Substitutions in a minibinder against the nucleoid-associated protein Desti_5033

The target was the bacterial nucleoid-associated protein Desti_5033, or possibly one domain of it.

Target sequence: MFGMKDLIQQAQGLQAKLKDIQDDLAQKTVTGSAGGDMVIVEVSGSQEIISIKIEKELIDPNEMEFLQDLIVAATNDALKKSRDLLAEEMAKATGGLKIPGLF

Starting binder sequence: GSSDDDDDDDAAEIIRELLDLFEDVLETLDSLIDVLSDALAALSDSSDDDDDAERAAAKRAALKALIALLREQERPISREMDELRDMLSSL

The predicted pose of the binder on its target:
Amino acid sequence: MFGMKDLIQQAQGLQAKLKDIQDDLAQKTVTGSAGGDMVIVEVSGSQEIISIKIEKELIDPNEMEFLQDLIVAATNDALKKSRDLLAEEMAKATGGLKIPGLF
Amino acid sequence: GSSDDDDDDDAAEIIRELLDLFEDVLETLDSLIDVLSDALAALSDSSDDDDDAERAAAKRAALKALIALLREQERPISREMDELRDMLSSL
């Protein structure tokens, strides 16, 4: 029984550490933009879109394809930066990761 | 066995708690691996922008190494879970 409680504590510590890495990725963000900041997209370190900001001057029913093109460009710019952030943060996190030896 | 039913129930409860925790650990590892794998796939499709080929290859190698590191952690956990399931079935 006592040895099993030690294993529970080690598993809880490992899960907490992994959840911290996962939560940190979800909370860190980058932005992409297009059209001189007319469209700004915010994306998390886990590559989820958080928000899109569109300047009111772009809202024109006659210019729908232009707006769509800017949204795509800003989103792709943000996703590219998000992949760079992911690689950086995971390299830091795994350098300090202490996973119990289960030999 | 010669064990009282109450003692077996206590051991089984602790083993189930451990199994639940290890399942959570594996799920979190799999989630991180999925995020890294998605990023790796995306770099292969769109590596023709501002990065040169050497930098793109380094990024792909770093992501592959991270995925491999996390997968190496899953194997001993899965093995321990199998042992715990065997112990539970013998109670």

Every structure and every effect on binding described here was predicted by computation, not measured.

The first mutant carried K59N, in the binder's second helix, where Lys59 had formed a salt bridge with the target's Asp84. It was predicted to bind far worse than the starting design, which remained the template. No reliable bound arrangement emerged. Asparagine is shorter than lysine and uncharged, so loss of the salt bridge was a likely cause.

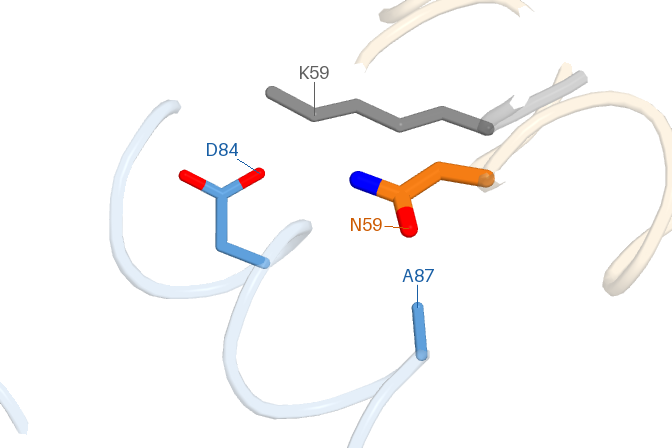
K59N overlaid on the template's pose near the target's Asp84 and Ala87, with the old side chain in gray, the new one in orange and target residues in blue. Dashes in these pictures mark polar contacts in a single prediction; the description keeps to bonds found in a majority of the models.

V25I changed a valine in the binder's first helix that had rested against the target's Leu14 and Gln15. This mutant was expected to be a stronger binder and became the template. Ile25 kept those contacts and also reached the target's Ala11 and Leu18, so its extra methyl group probably filled spare room on a largely nonpolar surface. Nearby, the hydrogen bond to the target's Gln15 passed from the binder's Thr28 to its Asp24.

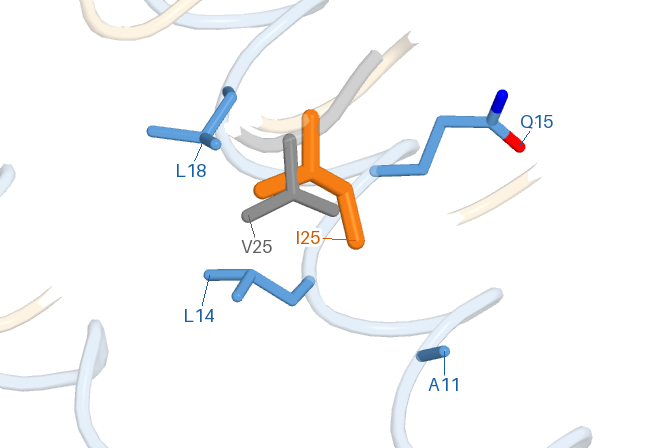
V25I beside the target's Ala11, Leu14, Gln15 and Leu18.

E17F+I77F placed a phenylalanine in each binder helix. Glu17 had touched the target's Ile8, and Ile77 its Phe103. The pair was predicted to bind much worse. Phe17 still met the target's Ile8, but Phe77 lay against its Leu14 instead, and the binder's Leu18, Ile25 and Leu63 lost contact with the target's Leu7, Leu14 and Ala87, respectively. The rings may have disturbed neighboring packing, though neither could be blamed alone.

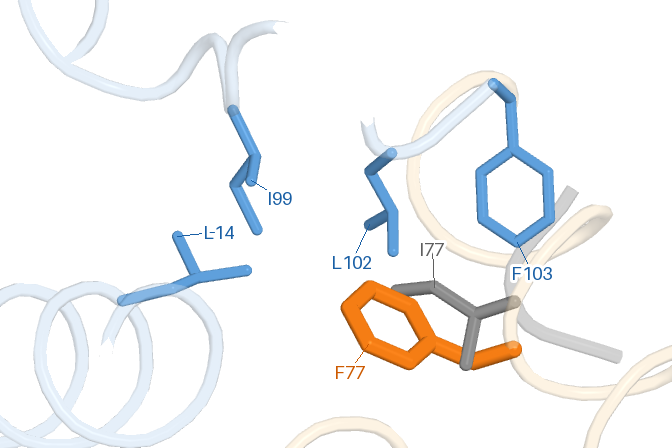
I77F with the target's Leu14, Ile99, Leu102 and Phe103.

In the first helix, L18Y replaced a binder leucine that had nestled among the target's Met4, Leu7 and Ile8. The result was expected to be a much weaker binder. Tyr18 retained the first and last of these partners but lost Leu7, and the binder's Ser31 no longer hydrogen-bonded to the target's Gln22. A flat ring with a polar tip probably fitted this greasy patch less well than a branched aliphatic side chain.

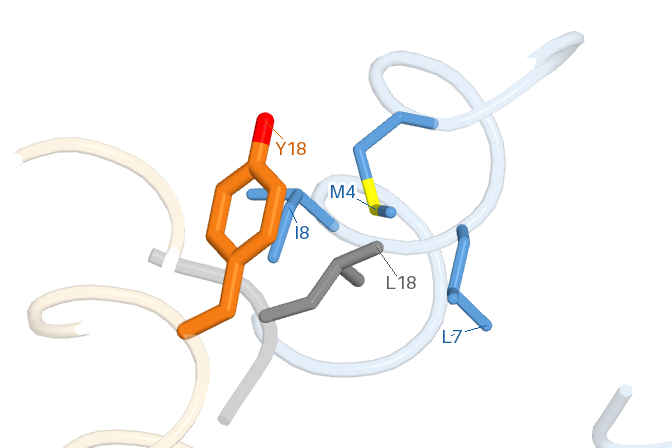
L18Y near the target's Met4, Leu7 and Ile8.

D24N+A39Q altered two first-helix residues: Asp24, which had hydrogen-bonded to the target's Gln15, and Ala39, which had sat against its Arg83. Binding was predicted to be far worse, and the complex could not be modelled with confidence. Removing a negative charge or crowding the alanine's site might have been responsible, but the two effects could not be separated.

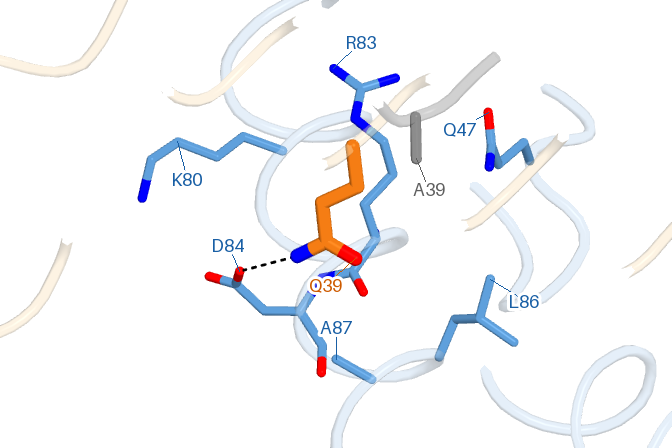
A39Q with the target's Gln47, Lys80, Arg83, Asp84, Leu86 and Ala87.

Next came V35N. In the first helix, Val35 had touched the target's Ser46 and Leu86 and shared a backbone hydrogen bond with its Gln47. The mutant was expected to be a far weaker binder, and its position on the target was uncertain. Asparagine probably served poorly because it brought a polar amide to a site that had held a nonpolar group; it is also a weak helix former.

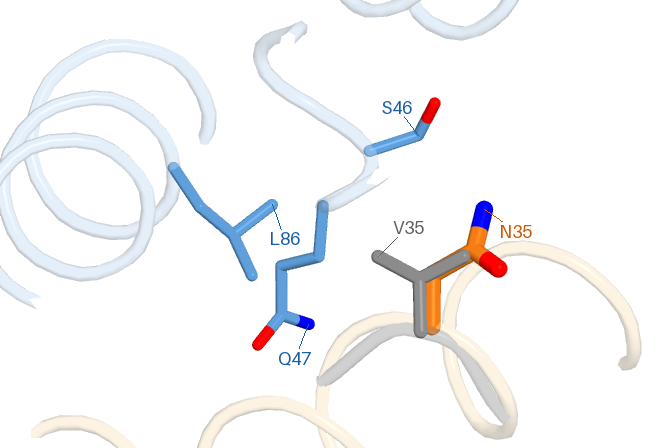
V35N overlaid on the template's pose, with the target's Ser46, Gln47 and Leu86.

D38A trimmed a first-helix aspartate that had only grazed the target's Gln47. Predicted binding was about the same, and the template was kept. Ala38 made equally marginal contact, suggesting that the carboxylate had contributed little. The binder's Leu63 also parted from the target's Ala87 at no evident cost.

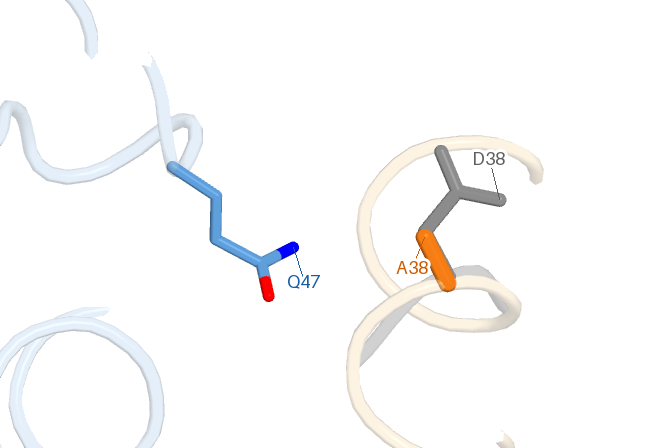
D38A next to the target's Gln47.

S37R+A58R put an arginine in each helix, at positions where neither Ser37 nor Ala58 had touched the target consistently. This mutant was expected to bind about as well as the template and was not carried forward. The arginines found no lasting partners either, which probably explained why so much added bulk and charge was tolerated.

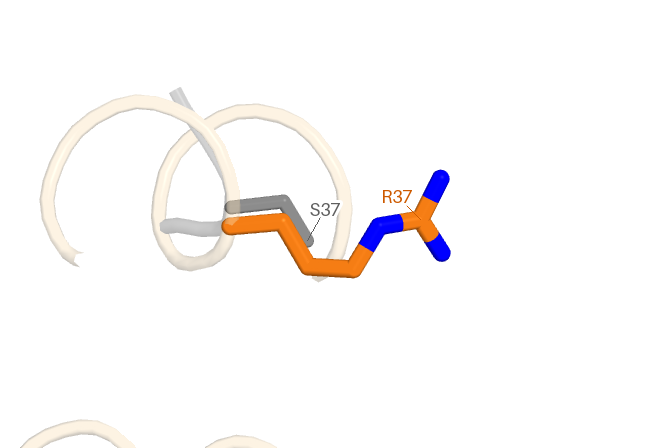
S37R, with no target residue close enough to be drawn.

L21I+V35M exchanged two nonpolar residues in the first helix. Leu21 had lain against the target's Ala11 and Gln12, while Val35 had met its Ser46, Gln47 and Leu86. The mutant was predicted to bind better, and both substitutions entered the template. Ile21 added a contact with the target's Gln15, whereas Met35 kept only the one with Ser46. Elsewhere, the binder's Leu70 reached the target's Met90, and its Ser31 lost the hydrogen bond to the target's Gln22. Improved packing may have outweighed the lost hydrogen bonds, but neither substitution was tested alone.

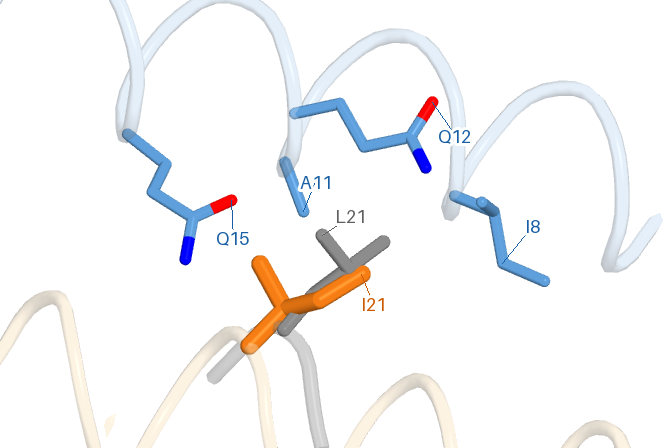
L21I among the target's Ile8, Ala11, Gln12 and Gln15.

A39M+L69K changed the first-helix alanine beside the target's Arg83 and a second-helix leucine that had leaned on its Thr94. The combination was expected to be a much weaker binder. Met39 spread onto the target's Gln47 and Leu86 while keeping Arg83, and Lys69 stayed against the target's Thr94 and hydrogen-bonded to its backbone. These richer contacts did not explain the outcome. Both mutants that enlarged Ala39 fared badly, hinting at limited room, but each carried another substitution.

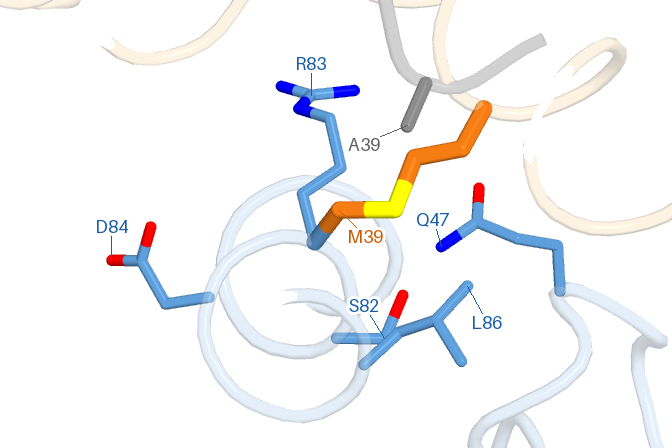
A39M with the target's Gln47, Ser82, Arg83, Asp84 and Leu86.

L32F enlarged a first-helix leucine that had packed against the target's Ile21 and Met90. Its predicted binding was essentially unchanged, so the template stood. Phe32 kept both partners and extended to the target's Leu18 and Gln22. The binder's Met35 also reached the target's Leu86, while its Glu17 left the target's Ile8. The site apparently had room for a ring, but leucine seemed to provide enough nonpolar surface already.

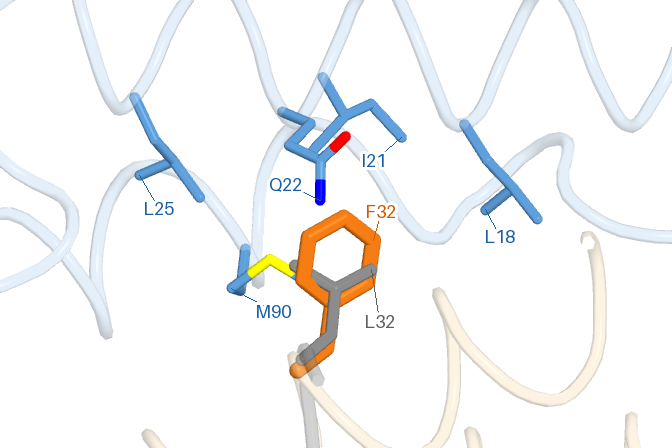
L32F amid the target's Leu18, Ile21, Gln22, Leu25 and Met90.

In E27K+M35Y, both in the first helix, Glu27 had lacked a regular target partner and Met35 had touched the target's Ser46. This mutant was predicted to bind far worse. Lys27 remained out of steady contact, Tyr35 met the target's Ser46 and Leu86, and the binder's Ser31 regained its hydrogen bond to the target's Gln22. The contacts offered no clear explanation. Tyrosine may have been too rigid or polar for a site that accepted valine and methionine, although the charge reversal could also have mattered.

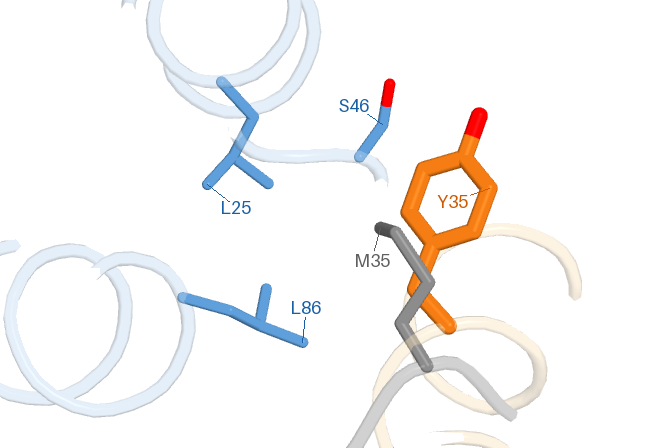
M35Y near the target's Leu25, Ser46 and Leu86.

K59R returned to the second-helix lysine that had paired with the target's Asp84. The mutant was expected to be neither a stronger nor a weaker binder and was set aside. Arg59 preserved the salt bridge, while the binder's Ser31 bonded to the target's Gln22 and its Glu17 lost the target's Ile8. Together with K59N, this suggested that the position needed a long, positively charged side chain, with either kind sufficing.

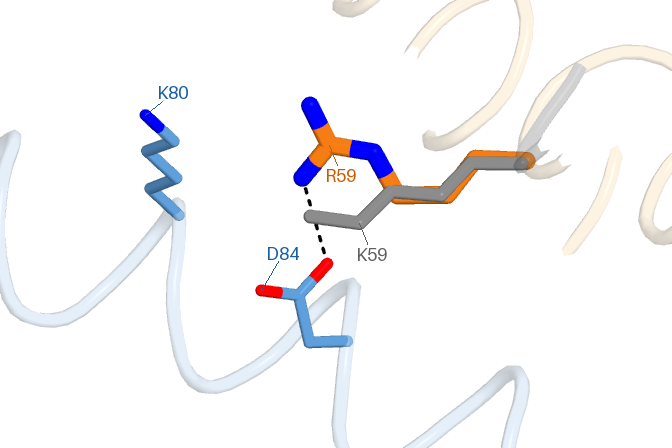
K59R with the target's Lys80 and Asp84.

L32R substituted arginine for the first-helix leucine lying against the target's Ile21 and Met90. It was predicted to bind much worse, and no dependable model of the complex resulted. Since phenylalanine had been tolerated here, size alone was an unlikely explanation. More probably, burying a charge among nonpolar target side chains was too costly.

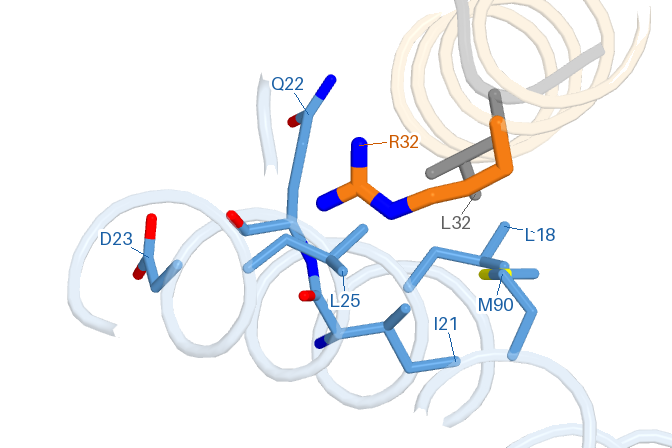
L32R overlaid on the template's pose, with the target's Leu18, Ile21, Gln22, Asp23, Leu25 and Met90.

I14E+L29I changed two first-helix residues, Ile14 against the target's Met4 and Leu29 against the target's Leu18. Predicted binding stayed about level, and neither substitution was kept. Glu14 still touched the target's Met4 and also met its Lys5, though without a salt bridge. Ile29 preserved the leucine's contact, and the binder's Gln73 lost the target's Ile99. Position 14 probably lay near enough to the edge of the interface for a charge to stay in water.

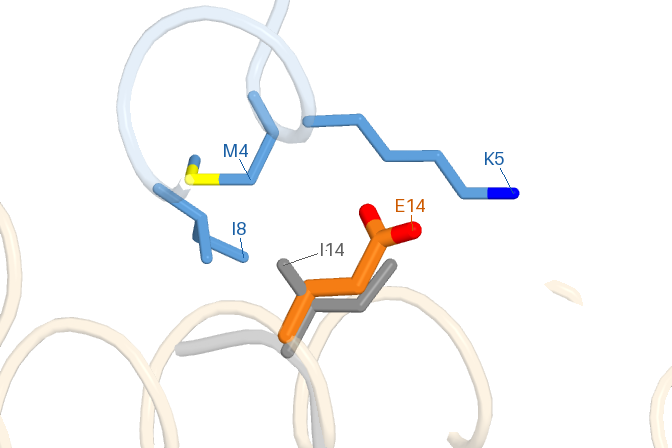
I14E beside the target's Met4, Lys5 and Ile8.

A42D replaced a first-helix alanine that had rested on the target's Arg83. The mutant was expected to be a weaker binder. Asp42 kept that contact and formed a salt bridge with the same arginine. The new ion pair may not have repaid the cost of stripping water from the charges, or of exchanging a good helix former for a poor one.

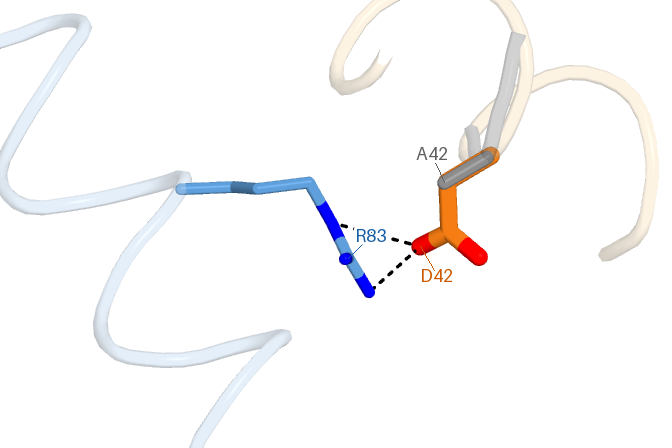
A42D next to the target's Arg83.

The best design overall was therefore the template carrying L21I+V25I+V35M. It was predicted to bind better than the starting design, and its interface was modelled with confidence.

Final binder sequence: GSSDDDDDDDAAEIIRELLDIFEDILETLDSLIDMLSDALAALSDSSDDDDDAERAAAKRAALKALIALLREQERPISREMDELRDMLSSL

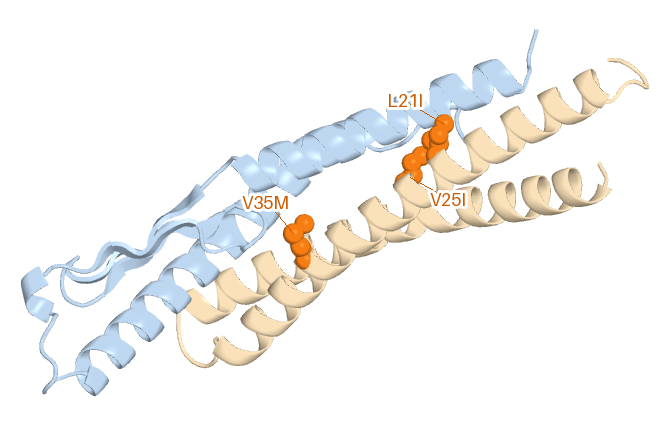
The whole final complex, with the target in pale blue, the binder in pale orange and the side chains that differ from the start as orange spheres.

For this target, the predictions favor a binder helix that lays nonpolar side chains along the target's stretch from Met4 to Gln22. They favor leucine over tyrosine at binder position 18, facing the target's Leu7 and Ile8, and isoleucine over valine at 25, facing its Ala11, Leu14, Gln15 and Leu18. Binder position 32, against the target's Ile21 and Met90, accepts leucine or phenylalanine. Isoleucine at binder position 21 and methionine at 35 are favored as a pair. The binder's Leu36, Leu66, Leu69 and Leu70 complete the modelled packing over the target's Leu86, Met90 and Thr94, although their individual worth was not tested. The best-supported polar feature is lysine or arginine at binder position 59, opposite the target's Asp84.

The predictions disfavor arginine at binder position 32, asparagine at 35 or 59, and aspartate at 42. Less certainly, because the evidence came from paired substitutions, they favor retaining the binder's Asp24 and small Ala39 and avoiding aromatic rings at 17, 35 and 77. Binder positions 14, 37, 38 and 58 appear permissive. Extra contacts alone are no promise of better predicted binding: the target seems to prefer modest nonpolar adjustments that leave the surrounding packing and the salt bridge to its Asp84 intact.